Mutating a nanobody against an FHA domain-containing protein

Our target is an FHA domain-containing protein from Cystobacterineae.

Target sequence: MLTLQIEDTRTGLVENRTLGDWLEHVSAGVSIGSAEDCTVRLVAQGIASHHARYYGLSNHRFLDVLDEDAEVHFLTQSVRRGVSKRVDYLPFTIGPYTLRFGEK

Starting nanobody, numbered sequentially along the chain: QVQLQESGGGLVQAGGSLRLSCAASGSTPGIWITGWYRQAPGKQRELVAAIDSGGKLNYANSVKGRFTISRDNAANTVYLQMNSLKPEDTAVYYCNVLKAITEDEFDNYWGQGTQVTVSS

The predicted pose of the binder on its target:
Amino acid sequence: MLTLQIEDTRTGLVENRTLGDWLEHVSAGVSIGSAEDCTVRLVAQGIASHHARYYGLSNHRFLDVLDEDAEVHFLTQSVRRGVSKRVDYLPFTIGPYTLRFGEK
Amino acid sequence: QVQLQESGGGLVQAGGSLRLSCAASGSTPGIWITGWYRQAPGKQRELVAAIDSGGKLNYANSVKGRFTISRDNAANTVYLQMNSLKPEDTAVYYCNVLKAITEDEFDNYWGQGTQVTVSS
Repeated sequence: MLTLQIEDTRTGLVENRTLGDWLEHVSAGVSIGSAEDCTVRLVAQGIASHHARYYGLSNHRFLDVLDEDAEVHFLTQSVRRGVSKRVDYLPFTIGPYTLRFGEK
Repeated sequence: QVQLQESGGGLVQAGGSLRLSCAASGSTPGIWITGWYRQAPGKQRELVAAIDSGGKLNYANSVKGRFTISRDNAANTVYLQMNSLKPEDTAVYYCNVLKAITEDEFDNYWGQGTQVTVSS
């Protein structure tokens, strides 16, 4: 089971989601953004329509930034389009939201 | 700079077999994660199989038992053996390589793709 915790850093509210079969979502990739067709739809200032994609290859989990002007904060780094960032199950921040994937 | 050259695609009848190859050039020793993806017309690109530097394998459910990924490190080549092919396997097949730049950043390389067409 692929799980997702979302914290809205403006309010401190935490949402926990179950996204279903890990292999199905990892293979297709989990899109994150403000567009209605994103797997994880988040709407706020600083979030692009198609902001990022979370996916797996082998035992690793990667985050790609999809929008040229978008960024993701991971640990102490700003991640932008151009590389695949190995984030695994560590938290990362898009706009006001901190996201953390997990598997059970 | 890494360049990927796919080969082995073509037309085959249902029940047949093909073997795809992905040869990497310009590479240095290091951590590589190699995958095969496919994209049928009107569909999104989907993962078919992957192999990491430690040899761990992943397969899409739709190909388990029929497809086998393998690697020849001496030749810098990754193979996809496709058996018991079905018309729904028809797609352009892409080789993908993630090469470590740092501990947590990877360059992402794609081949140009090779067409696989399975007739009924």

Every structure here is a computed model of target and binder together, and every outcome is a prediction, not a measurement.

We begin by giving the binder valine in place of Asn96 and methionine in place of Phe106. This ranks far worse than the starting design, which remains the parent, our best so far. Asn96 has no steady contact, whereas Phe106 rests against target Phe62 and Arg86. Losing that ring is the likelier cause, but the variant has no reliable pose to inspect.

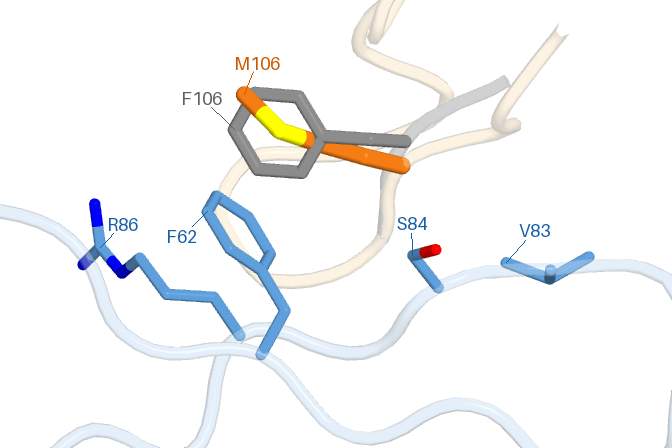
Methionine (orange) in place of binder Phe106 (gray), with target Phe62, Ser84 and Arg86 (blue). Each close-up shows one of several predicted models, with close polar atoms joined by dashes; the description keeps to bonds found in a majority of the models.

Next come threonine in place of both Ala50 and Lys56, and glutamine in place of Leu98. The calculation disfavors them and cannot place the binder confidently. In the parent, these positions touch target Leu57, Asn59 and Phe62, so any of the mutations could be responsible.

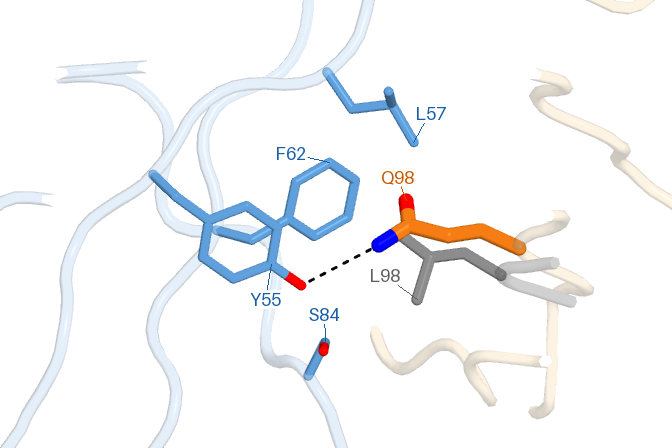
Glutamine in place of Leu98, near target Leu57 and Phe62.

Now take tryptophan in place of both Glu103 and Glu105, with valine in place of Phe106. This comes out far behind in the prediction, with no dependable pose. The Glu105 salt bridge to target Lys85 and the ring against target Phe62 are both plausible losses.

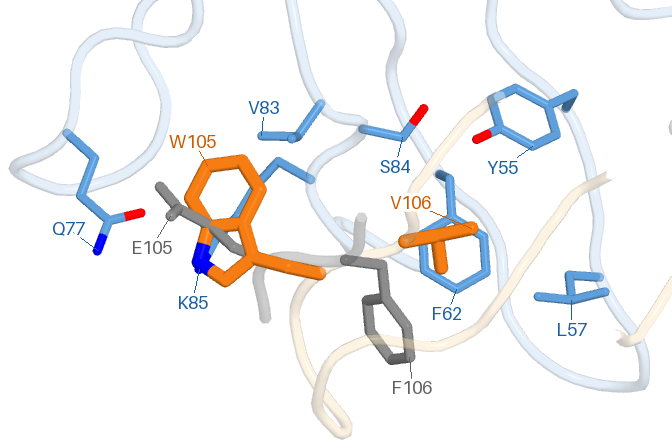
Tryptophan in place of Glu105 and valine in place of Phe106, near target Phe62 and Lys85.

What about isoleucine in place of Leu98, alone? It ranks worse, and the pose becomes uncertain. Leucine lies against target Leu57 and Phe62, and since isoleucine is similarly hydrophobic, branching nearer the backbone may be the trouble.

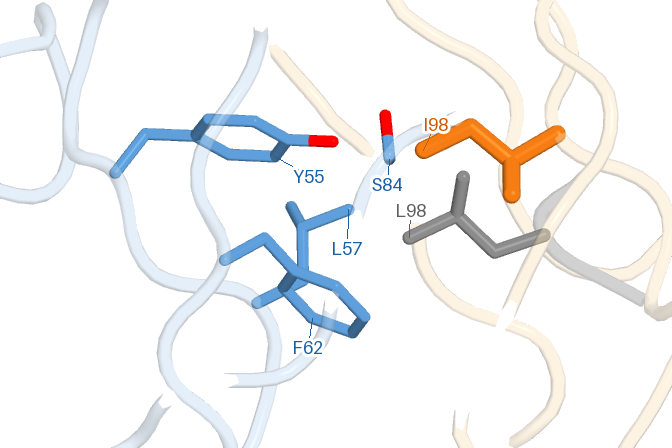
Isoleucine in place of Leu98, near target Leu57 and Phe62.

Threonine in place of Asp52, with phenylalanine in place of Leu98, is also disfavored. No clear pose emerges. Threonine may disturb the hydrogen bond to target Ser58, or the ring may crowd target Leu57 and Phe62.

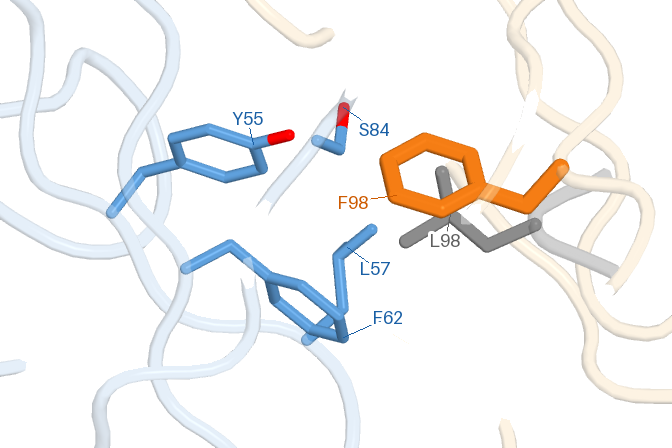
Phenylalanine in place of Leu98, near target Leu57 and Phe62.

The next step puts threonine in place of Lys56, methionine in place of Ile101 and glutamate in place of Asp104. It ranks worse, without a settled pose. Ile101 only grazes the target, so suspicion falls more on the Lys56 hydrogen bond to target Asn59 and the Asp104 salt bridge to target Lys85.

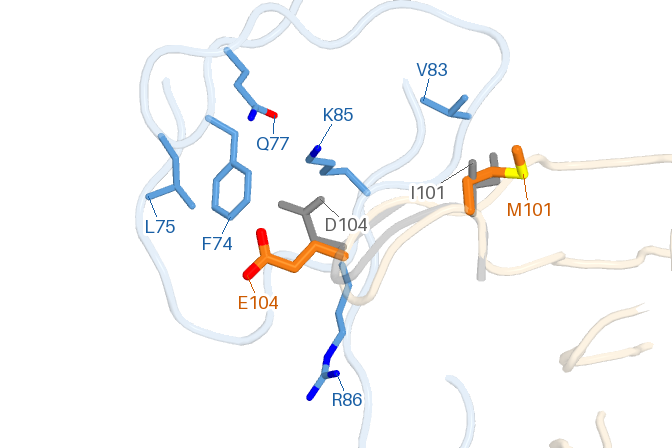
Glutamate in place of Asp104 and methionine in place of Ile101, near target Val83, Lys85 and Arg86.

With threonine in place of Ile33, tyrosine in place of Asp52 and valine in place of Tyr59, the design comes out behind. Its placement is unreliable, but it may miss isoleucine's hydrophobic contact with target Leu57 and Phe62, or aspartate's hydrogen bond to target Ser58.

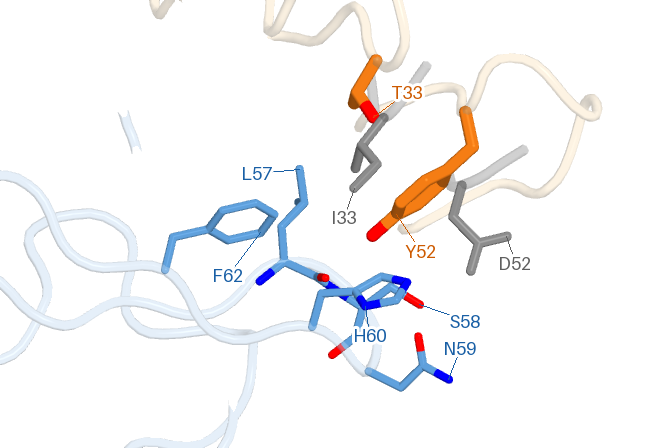
Tyrosine in place of Asp52 and threonine in place of Ile33, near target Leu57, Ser58 and Phe62.

Consider leucine in place of Ala50. The calculation disfavors it and finds no convincing pose. Alanine's methyl group already meets target Leu57, which suggests little room for more.

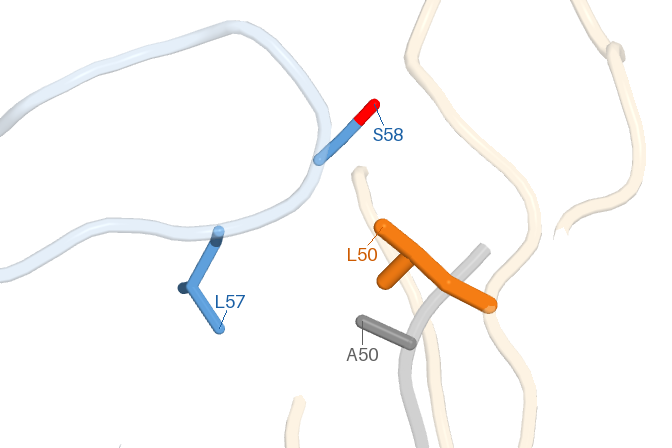
Leucine in place of Ala50, near target Leu57 and Ser58.

Tyrosine in place of Asp52, with threonine in place of Phe106, ranks far worse. Again the pose is uncertain. Every large drop so far removes the aromatic ring at binder position 106, a suggestive pattern, although that change never comes alone.

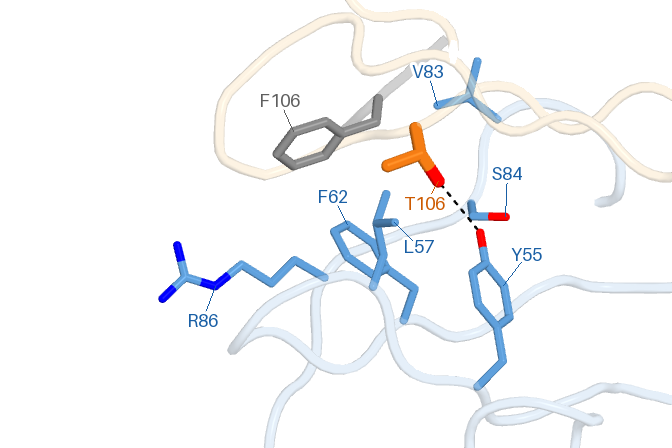
Threonine in place of Phe106, near target Phe62 and Arg86.

Isoleucine in place of Glu103 leaves the ranking about level, and we keep the parent. A backbone hydrogen bond to target Arg86 gives way to a glancing touch, so that bond seems to contribute little here.

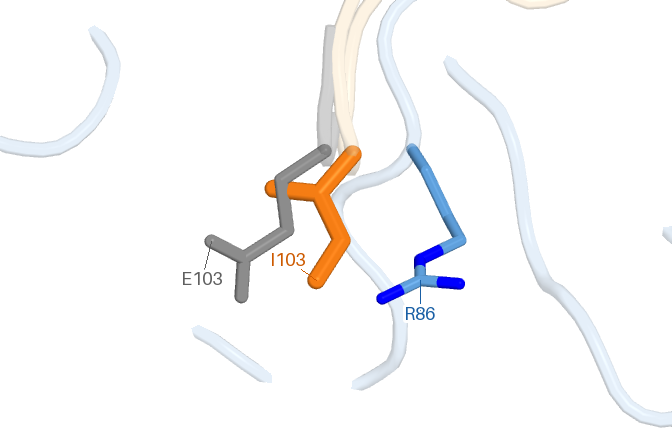
Isoleucine in place of Glu103, near target Arg86.

Now try isoleucine in place of Asn58 and tyrosine in place of Phe106. The prediction hardly moves, and the parent stays. Tyrosine preserves the packing against target Phe62 and Arg86 and the backbone bond to target Ser84, consistent with a need for a ring. Hydrogen bonds to target Ser58, Asn59 and Arg86 disappear without evident net cost.

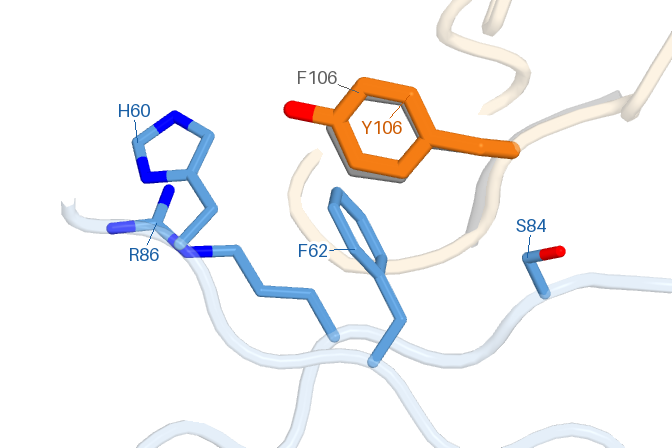
Tyrosine in place of Phe106, near target Phe62, Ser84 and Arg86.

With tyrosine in place of Trp32 and aspartate in place of Glu105, the modelled interface improves, giving us a new parent. Tryptophan has no steady contact, but tyrosine, with its hydroxyl-bearing ring, leans on target His60 and hydrogen bonds to it. Asp105 keeps the salt bridge to target Lys85, while binder Asp104 switches its own to target Arg86. Either mutation could account for the gain.

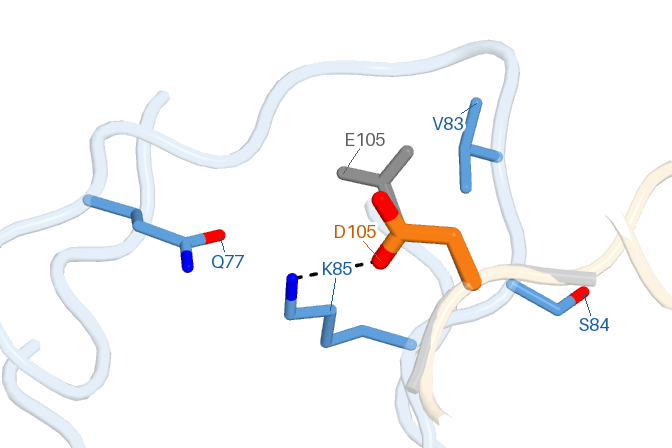
Aspartate in place of Glu105, near target Val83 and Lys85.

What about lysine in place of Leu98? It comes out ahead and is carried forward. In this parent leucine touches target Phe62; lysine instead lies along target Tyr55 and Leu57 and hydrogen bonds to Tyr55. Its unbranched chain and polar tip probably combine packing with a reach that the earlier replacements lack, though those were tried in a different parent.

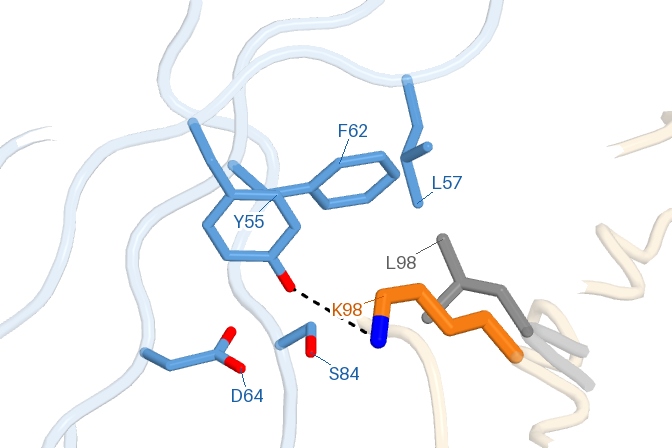
Lysine in place of Leu98, near target Tyr55, Leu57 and Phe62.

Next come arginine in place of Ile101, tyrosine in place of Asp104 and threonine in place of Asp105. The calculation favors the set, which becomes the parent. Tyr104 covers target Phe74, Leu75 and Arg86, while Thr105 touches target Val83 and hydrogen bonds to target Lys85. Arg101 merely brushes that valine. Both aspartates' salt bridges are gone, so the added packing may outweigh charge pairing here.

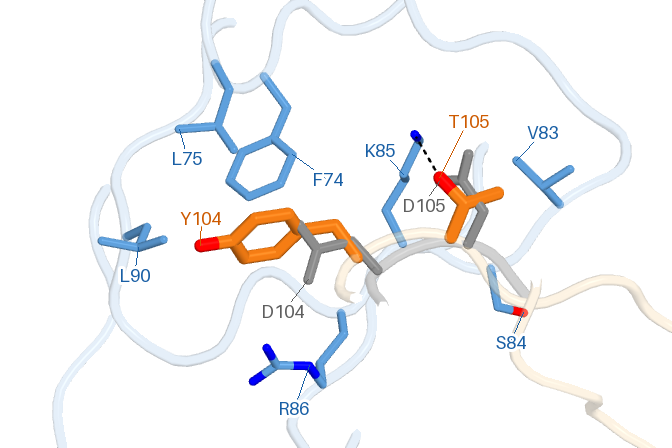
Tyrosine in place of Asp104 and threonine in place of Asp105, near target Phe74, Leu75, Val83 and Lys85.

Leucine in place of Thr105 ranks worse. It still touches target Val83 and Lys85 but cannot make threonine's hydrogen bond, which suggests the hydroxyl matters. Binder Leu47 also loses contact with target Ser27.

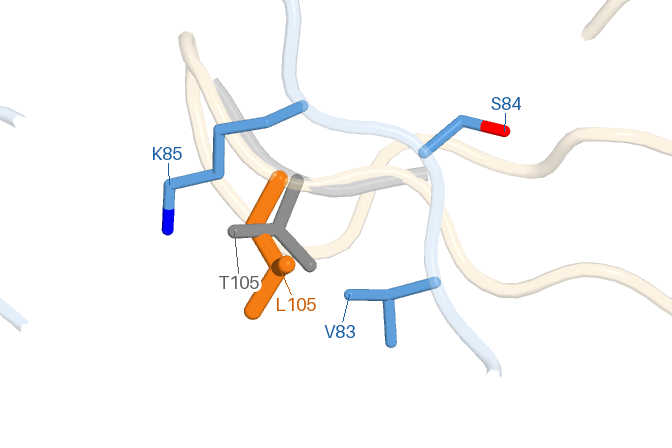
Leucine in place of Thr105, near target Val83 and Lys85.

Take arginine in place of Ala50, glycine in place of Tyr104 and tyrosine in place of Phe106. The design falls far behind, with no trustworthy pose. Since Tyr106 was tolerated earlier, likelier causes are crowding at target Leu57 and losing the ring against target Phe74 and Leu75.

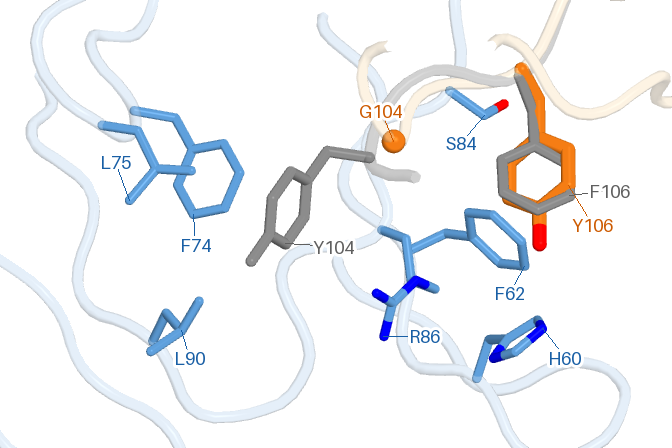
Glycine in place of Tyr104 and tyrosine in place of Phe106, laid onto the parent's pose near target Phe62, Phe74 and Arg86.

With aspartate in place of Tyr104 and histidine in place of Asn108, the modelled interface deteriorates. Aspartate bonds to target Gln77 and Lys85 but gives up packing against target Leu75 and Arg86. Histidine adds contacts with target Gly82 and Val83, while binder Lys98 loses its hydrogen bonds to target Tyr55 and Ser84. The new contacts apparently fail to repay the losses.

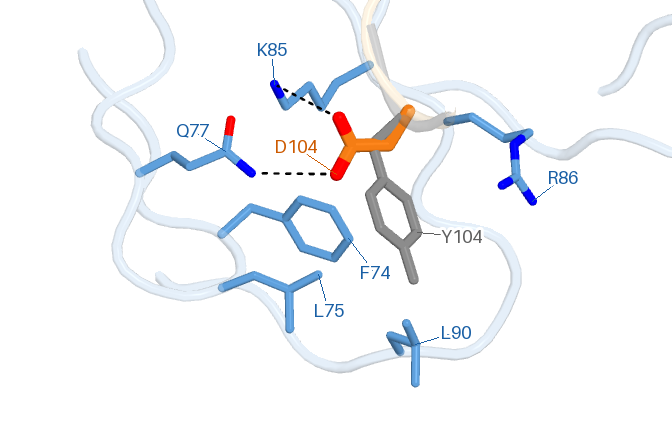
Aspartate in place of Tyr104, near target Phe74, Gln77 and Lys85.

Asparagine in place of Asp52, with aspartate in place of Thr105, is disfavored. Local contacts do not explain this well: asparagine keeps the bond to target Ser58, and aspartate forms a salt bridge with target Lys85. The cost may lie elsewhere, as binder Leu47 and Tyr104 stop packing against target Ser27 and Arg86, respectively.

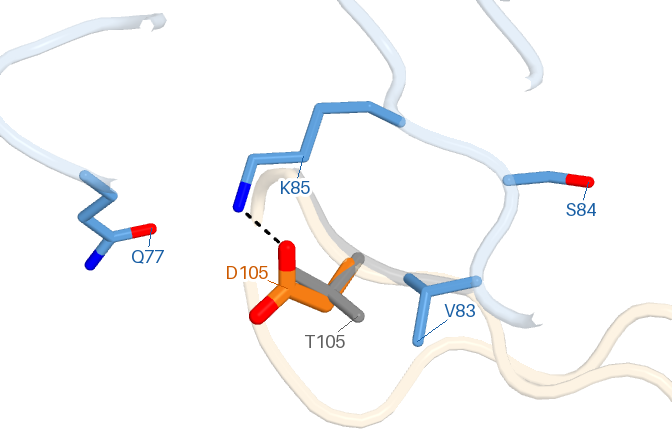
Aspartate in place of Thr105, near target Val83 and Lys85.

Now consider alanine in place of Tyr104. It ranks worse. The backbone bond to target Arg86 survives, but the packing against target Phe74, Leu75 and Arg86 vanishes, and binder Glu103 and Phe106 also lose contacts with that arginine. This step isolates a contribution from the tyrosine side chain.

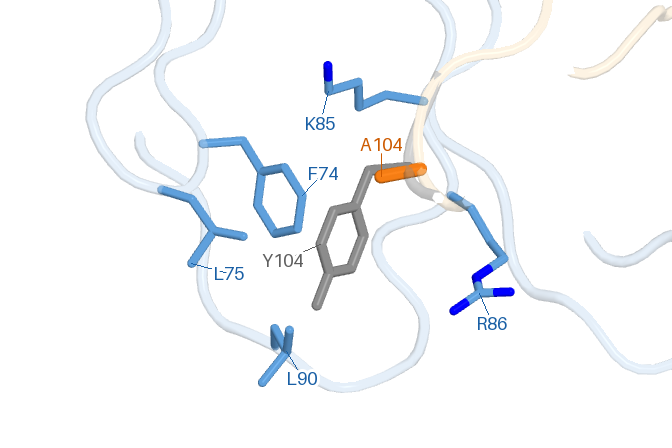
Alanine in place of Tyr104, near target Phe74, Leu75 and Arg86.

The best design therefore carries Tyr32, Lys98, Arg101, Tyr104 and Thr105. It ranks far better than the start, and its interface is predicted with confidence.

Final sequence: QVQLQESGGGLVQAGGSLRLSCAASGSTPGIYITGWYRQAPGKQRELVAAIDSGGKLNYANSVKGRFTISRDNAANTVYLQMNSLKPEDTAVYYCNVKKARTEYTFDNYWGQGTQVTVSS

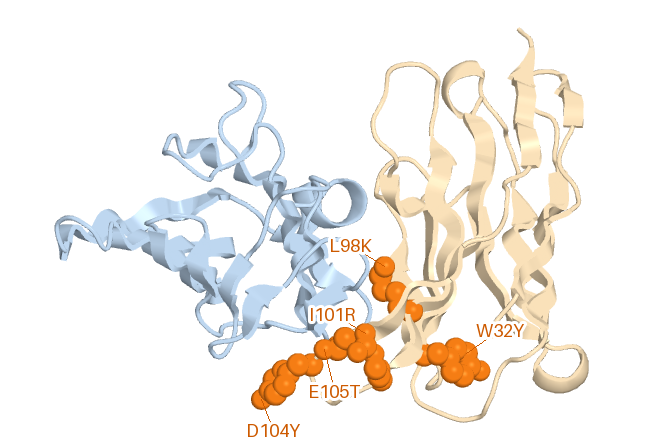
The final complex, with the target pale blue, the binder pale orange and the side chains that differ from the start as orange spheres.

So what does this target want? The predictions favor a CDR3 loop whose backbone pairs with target Ser84 and Arg86, with aromatic rings at binder positions 104, against target Phe74 and Leu75, and 106, against target Phe62. Between them they favor threonine, which both packs and hydrogen bonds. At binder position 98 they prefer lysine, reaching target Tyr55, and Tyr32 may help at target His60. Binder Ile33, Leu47 and a small Ala50 supply nonpolar contact with target Leu57, while binder Asp52 and Asn58 hydrogen bond to target Ser58.

The calculations argue against removing either ring, enlarging binder position 50, putting isoleucine at 98 or leucine at 105, and trading packing for salt bridges.